Scientist: The target is the acyl carrier protein of Falseniella ignava: MNENSETYTVVRDMIVERFGVEEEKVAPSMTFDDLGADSLDVVELVMDIEDRFDIQFDDDRIGELNNIADAIDYIEELKGA

The starting binder is an antibody Fv: VH: EVHLVESGGALVKPGGSLKLSCAASGFFTSWLAMSWVRQTPDKRLEWVATISADGSDTYYPDSVKGQFTISRDNAKNTLYLQMSSLKSEDTAMYYCSIMASKVLLYWGQGTSVTVSS VL: DVLMTQTPLSLPVSLGDQASISCKSSQSLLDSKGTNRLEWYLQKPGQSPKLLVYKASNRFSGVPDRFSGSGSGTDFTLKISRVEAEDLGTYYCFQSVTDPLAFGGGTKLEIK

This is the structural model for those sequences.
Amino acid sequence: MNENSETYTVVRDMIVERFGVEEEKVAPSMTFDDLGADSLDVVELVMDIEDRFDIQFDDDRIGELNNIADAIDYIEELKGA
Amino acid sequence: EVHLVESGGALVKPGGSLKLSCAASGFFTSWLAMSWVRQTPDKRLEWVATISADGSDTYYPDSVKGQFTISRDNAKNTLYLQMSSLKSEDTAMYYCSIMASKVLLYWGQGTSVTVSS
Amino acid sequence: DVLMTQTPLSLPVSLGDQASISCKSSQSLLDSKGTNRLEWYLQKPGQSPKLLVYKASNRFSGVPDRFSGSGSGTDFTLKISRVEAEDLGTYYCFQSVTDPLAFGGGTKLEIK
């Protein structure tokens, strides 16, 4: 995962806007539990990401994601396909 | 896209039993709670059961507690509703739904249950 | 149990009119976090219900901006700024703060 990537920057900004957290406190190691996200928050965030990057997440692969860094790596994988 | 398809609805006599199924596919289907909601002939909607994502917790209103049993098989992405001791009041269209934070996000097309002598 | 009362039962409109639908609860729908646990669903003729608004005022993905939800506590309103033919059907409110989870009785939006 590249912290300086455009993908990371876009996703970080989405997290800041949706959860009201400080930008500098968003880190690749953060989990959704760290954000206090409920399951609806997660669904809405994933839908926003799919729309922004024109990708579709696979349910089987989402279960393998533990933190923001894992999500960014998966987004980059889907963009390259 | 989330897709929910109910099946198993039938005409049954009072006192009978019936098991409904809901085949789920698509985004988040195995990660979220699922519910059954019924619509009676007068068009009123009634929540009848919810099951947690991993199947460990079930919830029912008093009106069907002890009569209906909700279950799920996550390997098959399938939700079930076992109904017993059916009464005319149980006549309804039965919908399955994916529930997130107690919001009914997506609904199937429904399966019809008629309880009549 | 929380009683959910919708008014009116039937709402005849002309296309392009503004429509307003009321939902009142017998108890506050605020949860311990201060969130209003109220949703609005639309059931178009021959279809299953679909989510329009969650947590009183948030439009679900894909819902047109002519729909707006408002209210807090026990009094909630769904407004449609300019009714289109695809908006016709029955609108239900739903509470999830207290078991049993409960729907309102519905408001049928129909053409004059």

What is the site like?

Colleague: It is largely helical and very acidic. Target residues Leu40, Val43, Val46, Met47, Phe57 and Ile62 offer nonpolar surface among the carboxylates of Asp38, Asp41, Glu44, Asp48, Glu50, Asp59 and Asp60, with Arg18 adding a positive charge. I call antibody residues heavy-chain or light-chain, numbered sequentially along each chain; all others belong to the target. None of these antibodies has been made or assayed, so both structures and binding effects are predictions.

Scientist: What do heavy-chain F28I, S101I and L105Y do to the starting design?

Colleague: Predicted affinity falls. Neither this variant nor the starting design can be placed reliably on the target, so there are no contacts to explain the difference. The starting design remains the parent sequence, meaning the best so far, from which each new variant is made.

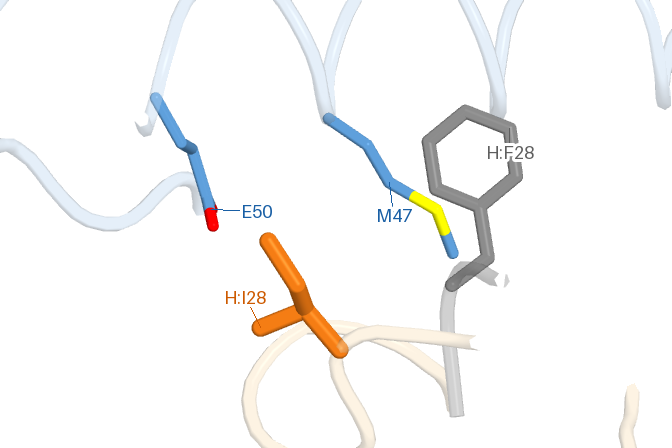
Heavy-chain F28I near target Met47 and Glu50, with the old binder overlaid on the new pose; the old side chain is gray, the new one orange and target residues blue. Each close-up shows one of several predicted models, with close polar atoms joined by dashes; the text goes by what most predictions agree on, which may be fewer bonds.

Scientist: What about heavy-chain T29P with L105V?

Colleague: The calculation favors this pair, and both mutations are kept. A defined binding arrangement emerges, with heavy-chain Pro29 in CDR-H1 grazing target Asp59 and heavy-chain Val105 in CDR-H3 just reaching Leu40. Such faint contacts explain little. Proline and beta-branched valine both restrict the backbone, so the benefit may lie in loop shape.

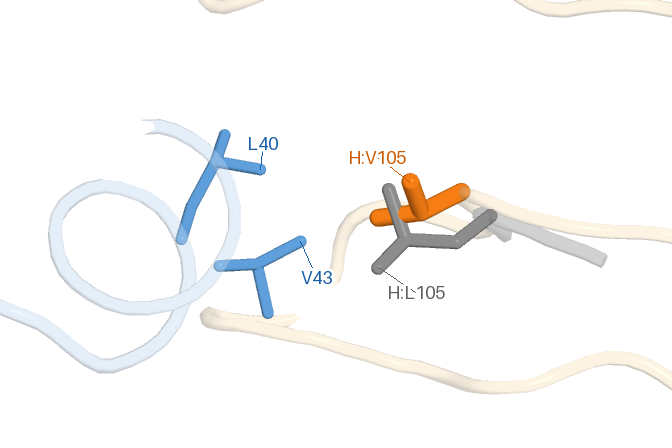
Heavy-chain L105V beside target Leu40 and Val43.

Scientist: And changing those positions again, with heavy-chain P29G and V105T?

Colleague: Predicted binding is weaker. The light contacts with target Asp59 and Leu40 give way to an uncertain placement. Glycine may loosen CDR-H1, and threonine puts a hydroxyl where valine has a methyl near a nonpolar residue. Either could be responsible.

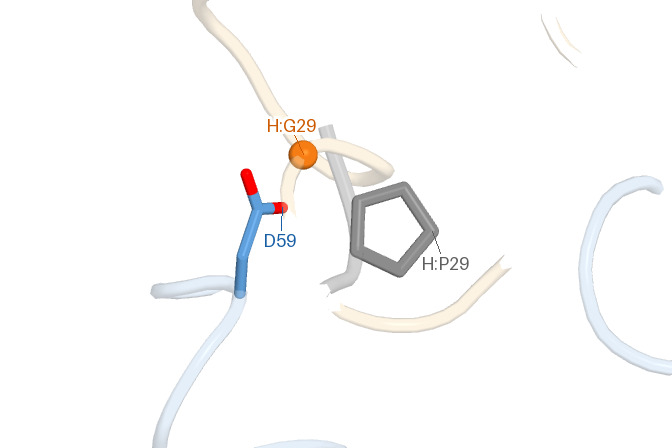
Heavy-chain P29G near target Asp59, with the variant overlaid on the earlier pose.

Scientist: How do heavy-chain F27L and P29K fare?

Colleague: Predicted affinity rises, making this the parent sequence. Heavy-chain Phe27 lies against target Val46 and Ile62, whereas the leucine meets Phe57 and Asp59, and neighboring heavy-chain Phe28 picks up Val46. Heavy-chain Lys29 replaces proline's glancing contact with a salt bridge and a backbone hydrogen bond to Asp59. Lysine offers both a positive charge and the backbone NH that proline lacks, which plausibly suits this carboxylate, though the two mutations cannot be credited separately.

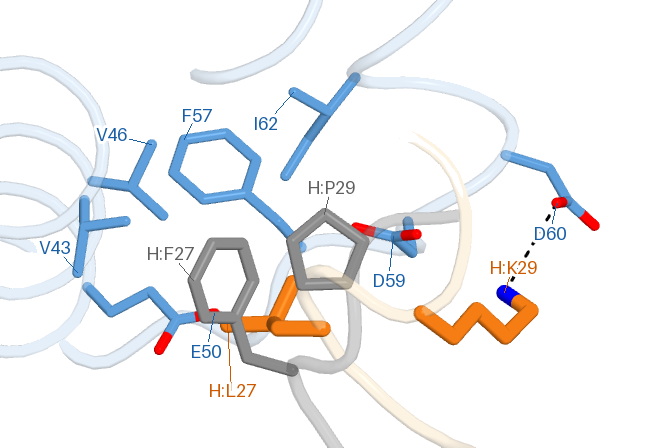
Heavy-chain F27L and P29K among target Val46, Phe57, Asp59 and Ile62.

Scientist: Suppose the aromatic ring moves over by one position, through heavy-chain L27F and F28L?

Colleague: The swap is disfavored by the calculation. Heavy-chain residue 27 leaves target Phe57 and Asp59 for Val43, Val46, Met47 and Glu50. Heavy-chain Leu28 retains Val43 and the backbone bond to Asp59 but loses Val46, and heavy-chain Trp31 loses a hydrogen bond to Asp59. The new packing apparently fails to compensate for a looser hold around that aspartate.

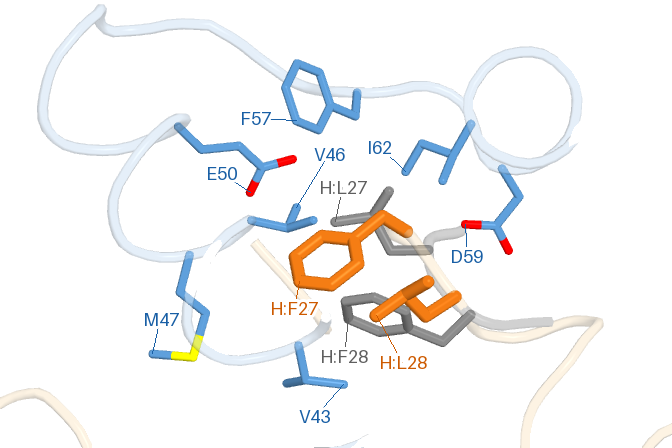
Heavy-chain L27F and F28L with target Val43, Val46, Met47, Phe57 and Asp59.

Scientist: What happens with heavy-chain G26H, L27V and S101R?

Colleague: Predicted affinity falls sharply, and the model finds no dependable placement. In the parent sequence, heavy-chain Gly26 skims target Asp59, heavy-chain Leu27 rests against Phe57 and Asp59, and heavy-chain Ser101 hydrogen-bonds to Asp38, Ser39 and the Leu40 backbone. Arginine complements the target's charge but may be too long for that close fit. The two CDR-H1 mutations could also contribute.

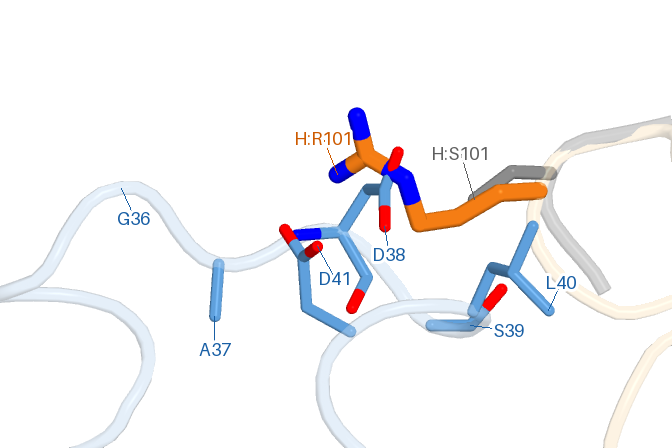
Heavy-chain S101R overlaid on the earlier pose, near target Asp38, Ser39, Leu40 and Asp41.

Scientist: And heavy-chain L32V together with A100E?

Colleague: They are predicted to be severely damaging. Beforehand, heavy-chain Leu32 brushes target Ser39 and Val43, while heavy-chain Ala100 sits against Ser39 and Leu40; afterward, no contacts can be assigned with confidence. A likely difficulty is that glutamate brings bulk and negative charge toward a segment flanked by Asp38 and Asp41, although its effect is not isolated.

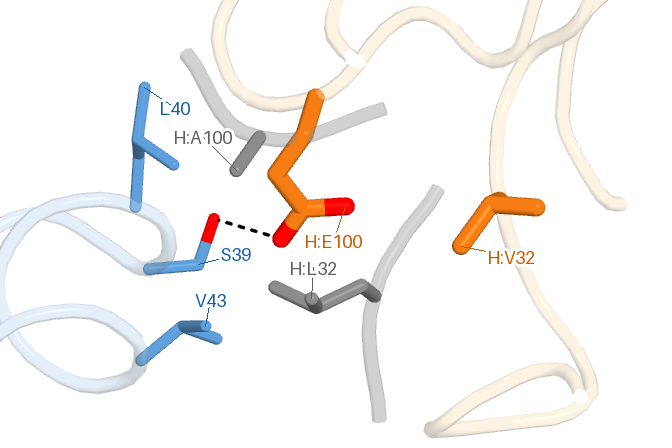
Heavy-chain A100E and L32V near target Ser39, Leu40 and Val43.

Scientist: What comes of heavy-chain S30K combined with light-chain T35I and F60S?

Colleague: Predicted binding is stronger, and all three enter the parent sequence. In CDR-L2, light-chain Phe60 leans on target Glu44 and Met47, while its serine replacement hydrogen-bonds to Glu44, arguably a better match for a carboxylate. Heavy-chain residue 30 gives up its hydrogen bond to Asp59 for a marginal contact. Light-chain residue 35 has no persistent target contact in either form.

Elsewhere, heavy-chain Glu1 gains a backbone hydrogen bond to Glu50. Heavy-chain Trp31 trades packing against Val42 and Ile62 for Gly63 and a bond to the Asp59 backbone, and heavy-chain Ser101 loses its packing against Asp38. With so much rearranged, the gain belongs to the combination.

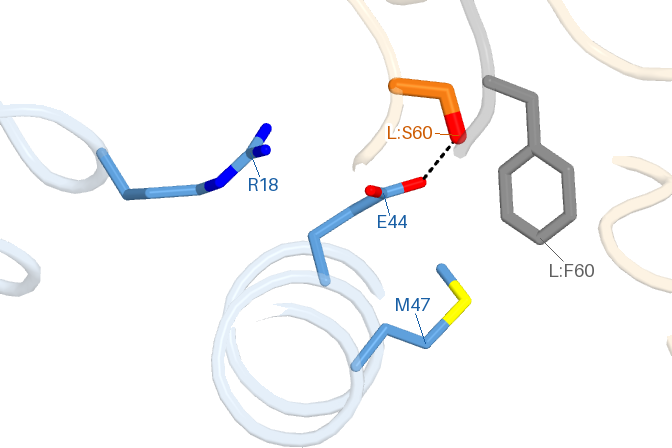
Light-chain F60S with target Arg18, Glu44 and Met47.

Scientist: What if two phenylalanines return, through heavy-chain L27F and light-chain S60F?

Colleague: The calculation disfavors that variant. Heavy-chain residue 27 keeps target Asp59 and Ile62 but exchanges Phe57 for Val46, and light-chain residue 60 goes from hydrogen bonding with Glu44 to lying against it. Light-chain Tyr54 gains a bond to Glu44, and heavy-chain Ser101 regains Asp38 packing. Those gains seem outweighed by losing the light-chain Lys55 salt bridge to Asp41, along with backbone bonds from heavy-chain Glu1 to Glu50 and light-chain Arg59 to Arg18.

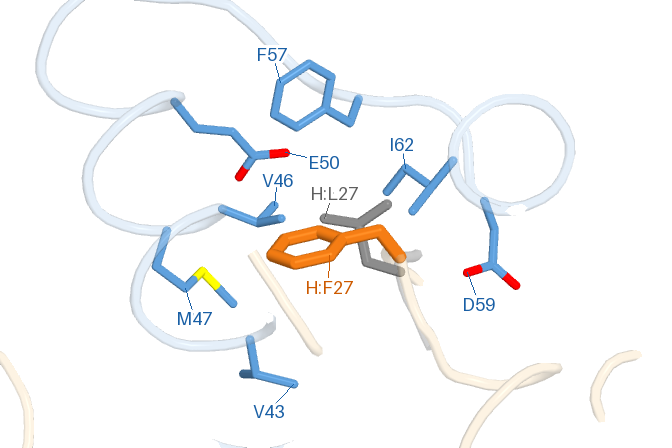
Heavy-chain L27F among target Val46, Phe57, Asp59 and Ile62.

Scientist: How does the heavy-chain L27F and F28L swap behave in the current parent sequence?

Colleague: Predicted affinity falls here too. Heavy-chain residue 27 shifts from target Phe57 to Val46, which heavy-chain residue 28 no longer reaches. Heavy-chain Trp31 loses its bonds to the Asp59 side chain and backbone, and light-chain Arg59 loses its bond to Arg18. The order of these two hydrophobic residues appears to matter, perhaps because it positions the rest of the loop.

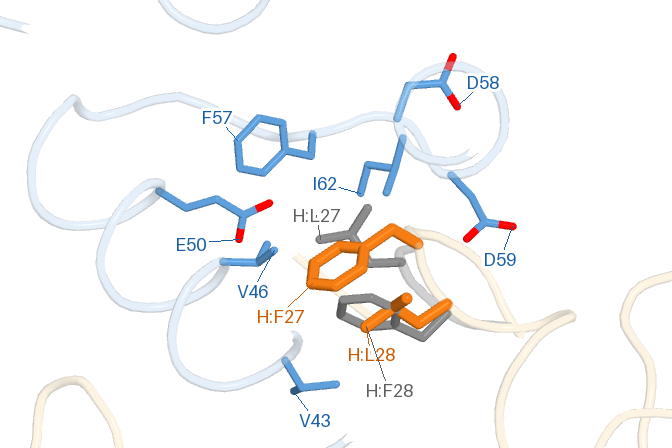
Heavy-chain L27F and F28L beside target Val43, Val46, Phe57, Asp59 and Ile62.

Scientist: What is the effect of heavy-chain S101F with light-chain S61E?

Colleague: Predicted binding is much weaker, with no trustworthy arrangement of the complex. In the parent sequence, heavy-chain Ser101 hydrogen-bonds to target Ser39 and the Leu40 backbone. Light-chain Ser61 makes a backbone bond to Glu44, contacts Met47, and bonds to both the backbone and side chain of Asp48. Phenylalanine replaces a small hydroxyl-bearing side chain with a bulky ring, and glutamate would face two acidic residues, so both mutations are plausible causes.

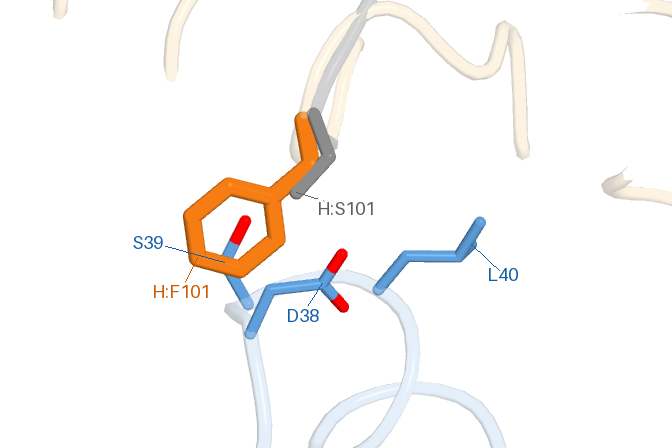
Heavy-chain S101F overlaid on the earlier pose, beside target Asp38, Ser39 and Leu40.

Scientist: And heavy-chain L27F paired with S101R?

Colleague: This pair is strongly disfavored by the calculation. The binding geometry becomes uncertain, so neither the leucine's contacts with target Phe57, Asp59 and Ile62 nor the serine's bonds to Ser39 and Leu40 have clear successors. Other variants carrying heavy-chain L27F still dock, which casts suspicion on the arginine without proving it responsible.

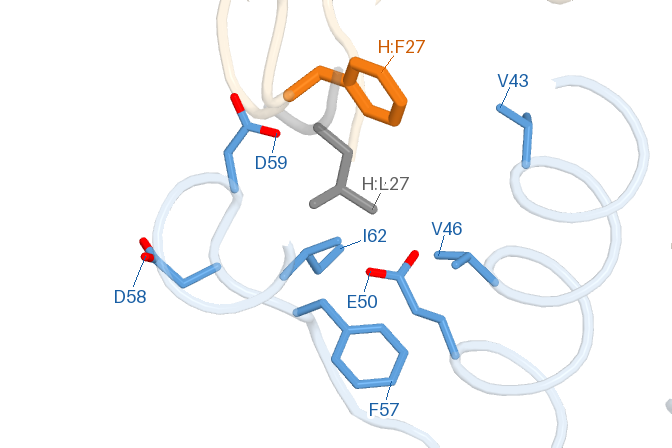
Heavy-chain L27F overlaid on the earlier pose, near target Val46, Phe57, Asp59 and Ile62.

Scientist: In the light chain, what do Y54S and S60N do?

Colleague: They are predicted to be damaging. Light-chain Tyr54, a framework residue, hydrogen-bonds to target Arg18 and covers Leu40 and Glu44; serine hardly reaches the latter two. Light-chain Asn60 loses the hydrogen bond to Glu44. Light-chain Lys55, Arg59 and Ser61 also lose their links to Asp41, Arg18 and Glu44, respectively. Despite some added heavy-chain packing, the region around CDR-L2 seems less well seated.

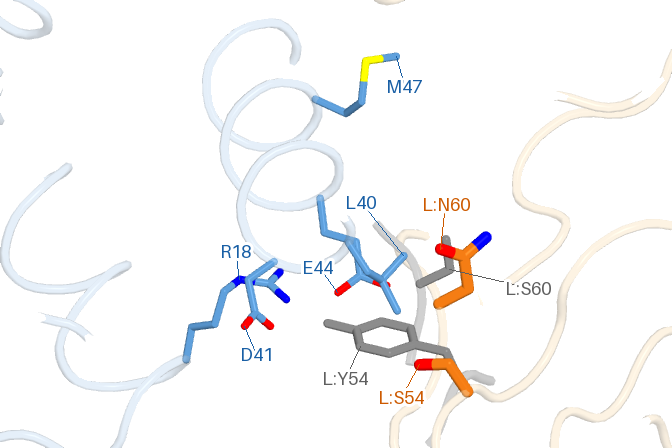
Light-chain Y54S and S60N with target Arg18, Leu40, Asp41 and Glu44.

Scientist: What about heavy-chain G26Y alone?

Colleague: Predicted affinity falls steeply. Glycine only skims target Asp59, and tyrosine adds a hydrogen bond to Glu50. However, heavy-chain Glu1 loses its own bond to Glu50, and heavy-chain Trp31 loses its bonds to Asp59. This single mutation shows how a new contact can come at the expense of existing ones. Glycine may permit a loop shape or close approach that tyrosine cannot.

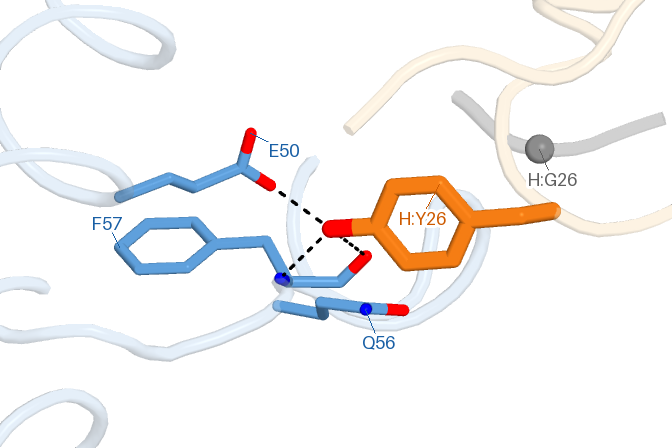
Heavy-chain G26Y near target Glu50, Gln56 and Phe57.

Scientist: How does heavy-chain F28H with light-chain Y54T compare?

Colleague: The calculation heavily disfavors it. Heavy-chain Phe28 lies against target Val43 and Val46 and makes a backbone bond to Asp59, whereas the more polar histidine merely grazes Asp59. Light-chain Thr54 keeps Leu40 but loses Arg18 and Glu44. Heavy-chain Lys29 gains a backbone bond to Asp59, but heavy-chain Trp31 leaves Gly63, and light-chain Lys55 and Arg59 lose their links to Asp41 and Arg18. Reduced packing by both chains probably underlies the drop.

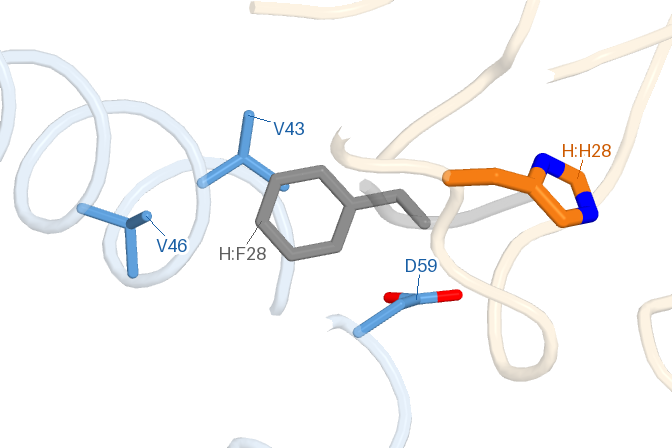
Heavy-chain F28H beside target Val43, Val46 and Asp59.

Scientist: What about light-chain V97Y alone?

Colleague: It is predicted to be advantageous and joins the parent sequence. Neither valine nor tyrosine at this CDR-L3 position keeps a lasting contact with the target, but light-chain Arg37 in CDR-L1 gains a salt bridge to target Asp38. The effect therefore looks indirect, perhaps through the larger ring adjusting how neighboring loops sit.

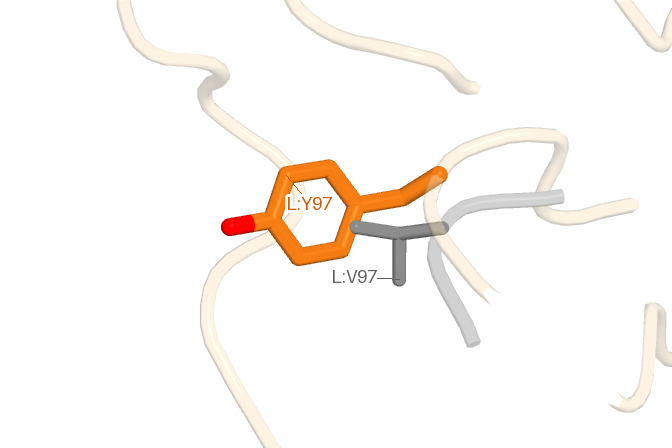
Light-chain V97Y, with no target residue close enough to be drawn.

Scientist: What follows from heavy-chain G26Y and A100V?

Colleague: Predicted binding is far weaker. The glycine's faint contact with target Asp59 and the alanine's fit against Ser39 and Leu40 give way to an unresolved placement. Valine may crowd that spot, but heavy-chain G26Y is already strongly disfavored alone in the previous parent sequence, so valine's share is unknown.

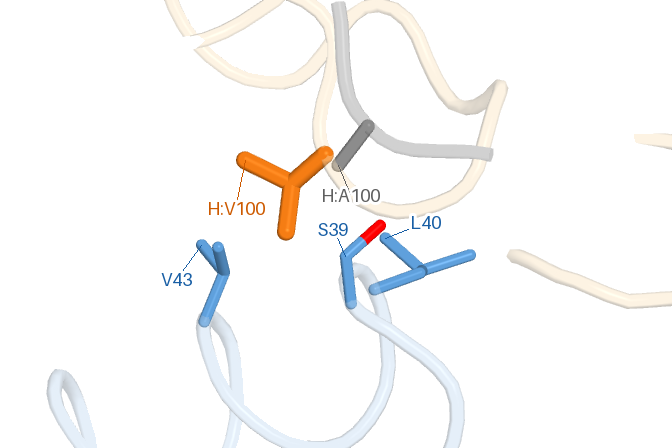
Heavy-chain A100V overlaid on the earlier pose, near target Ser39, Leu40 and Val43.

Scientist: And heavy-chain S101F with light-chain S61A?

Colleague: These are predicted to be highly damaging, and the antibody again lacks a reliable position. The mutations remove the hydroxyls that bond to target Ser39 and Asp48, respectively. Alanine adds neither charge nor bulk, so repulsion at light-chain position 61 cannot explain this variant. Lost hydrogen bonds, crowding by phenylalanine, or both would fit the two variants that replace this pair of serines.

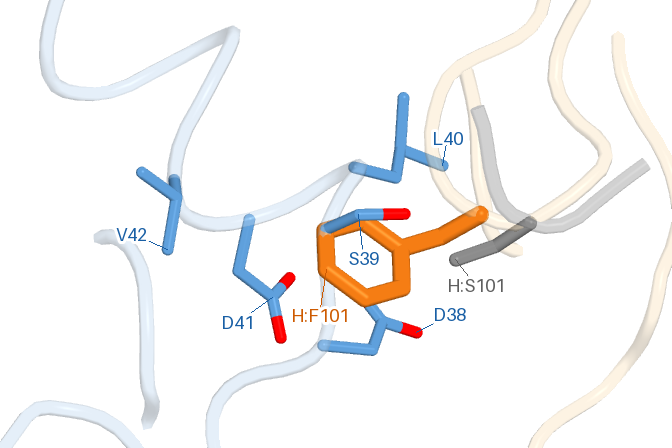
Heavy-chain S101F overlaid on the earlier pose, among target Asp38, Ser39, Leu40, Asp41 and Val42.

Scientist: Which design is best overall?

Colleague: It carries heavy-chain F27L, T29K, S30K and L105V with light-chain T35I, F60S and V97Y. Its predicted binding is much stronger than that of the starting design, though confidence in the modelled interface is only moderate. Its sequence is: VH: EVHLVESGGALVKPGGSLKLSCAASGLFKKWLAMSWVRQTPDKRLEWVATISADGSDTYYPDSVKGQFTISRDNAKNTLYLQMSSLKSEDTAMYYCSIMASKVLVYWGQGTSVTVSS VL: DVLMTQTPLSLPVSLGDQASISCKSSQSLLDSKGINRLEWYLQKPGQSPKLLVYKASNRSSGVPDRFSGSGSGTDFTLKISRVEAEDLGTYYCFQSYTDPLAFGGGTKLEIK

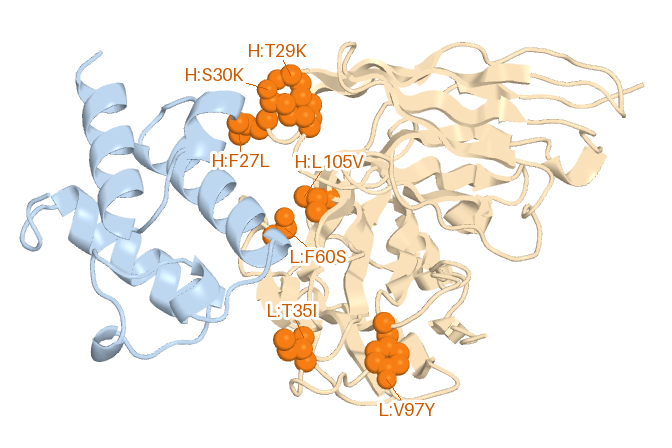
The whole final complex, with the target pale blue, the binder pale orange and side chains that differ from the start shown as orange spheres.

Scientist: So what does this target want from a binder?

Colleague: The predictions favor well-fitted hydrophobic side chains on its nonpolar surface. Heavy-chain Leu27 meets target Phe57 and Ile62, heavy-chain Phe28 covers Val43 and Val46, and heavy-chain Tyr106 contacts Val43 and Met47. Heavy-chain Val103 and light-chain Tyr54 share Leu40, with the tyrosine also bonding to Arg18.

Around that patch, they favor positive charges and hydrogen-bond donors facing the carboxylates. In the final model, heavy-chain Lys29 and Lys30 pair with Asp59 and Asp60, and heavy-chain Trp31 also bonds to Asp59. Light-chain Arg37 pairs with Asp38, and light-chain Lys55 with Asp38 and Asp41. Where the approach is close, they favor small residues: glycine at heavy-chain 26, alanine at heavy-chain 100, and serines at heavy-chain 101 and light-chain 60 and 61, bonding to Ser39, Glu44 and Asp48.

They argue against tyrosine at heavy-chain 26, reversing heavy-chain Leu27 and Phe28, shrinking light-chain Tyr54, and placing glutamate at heavy-chain 100 or light-chain 61. Most of these lessons come from combined mutations, so individual effects remain inferences. Even on this acidic target, positive charge appears to help only where it fits: every variant with a bulky residue at heavy-chain 101, arginine included, is disfavored by the calculation.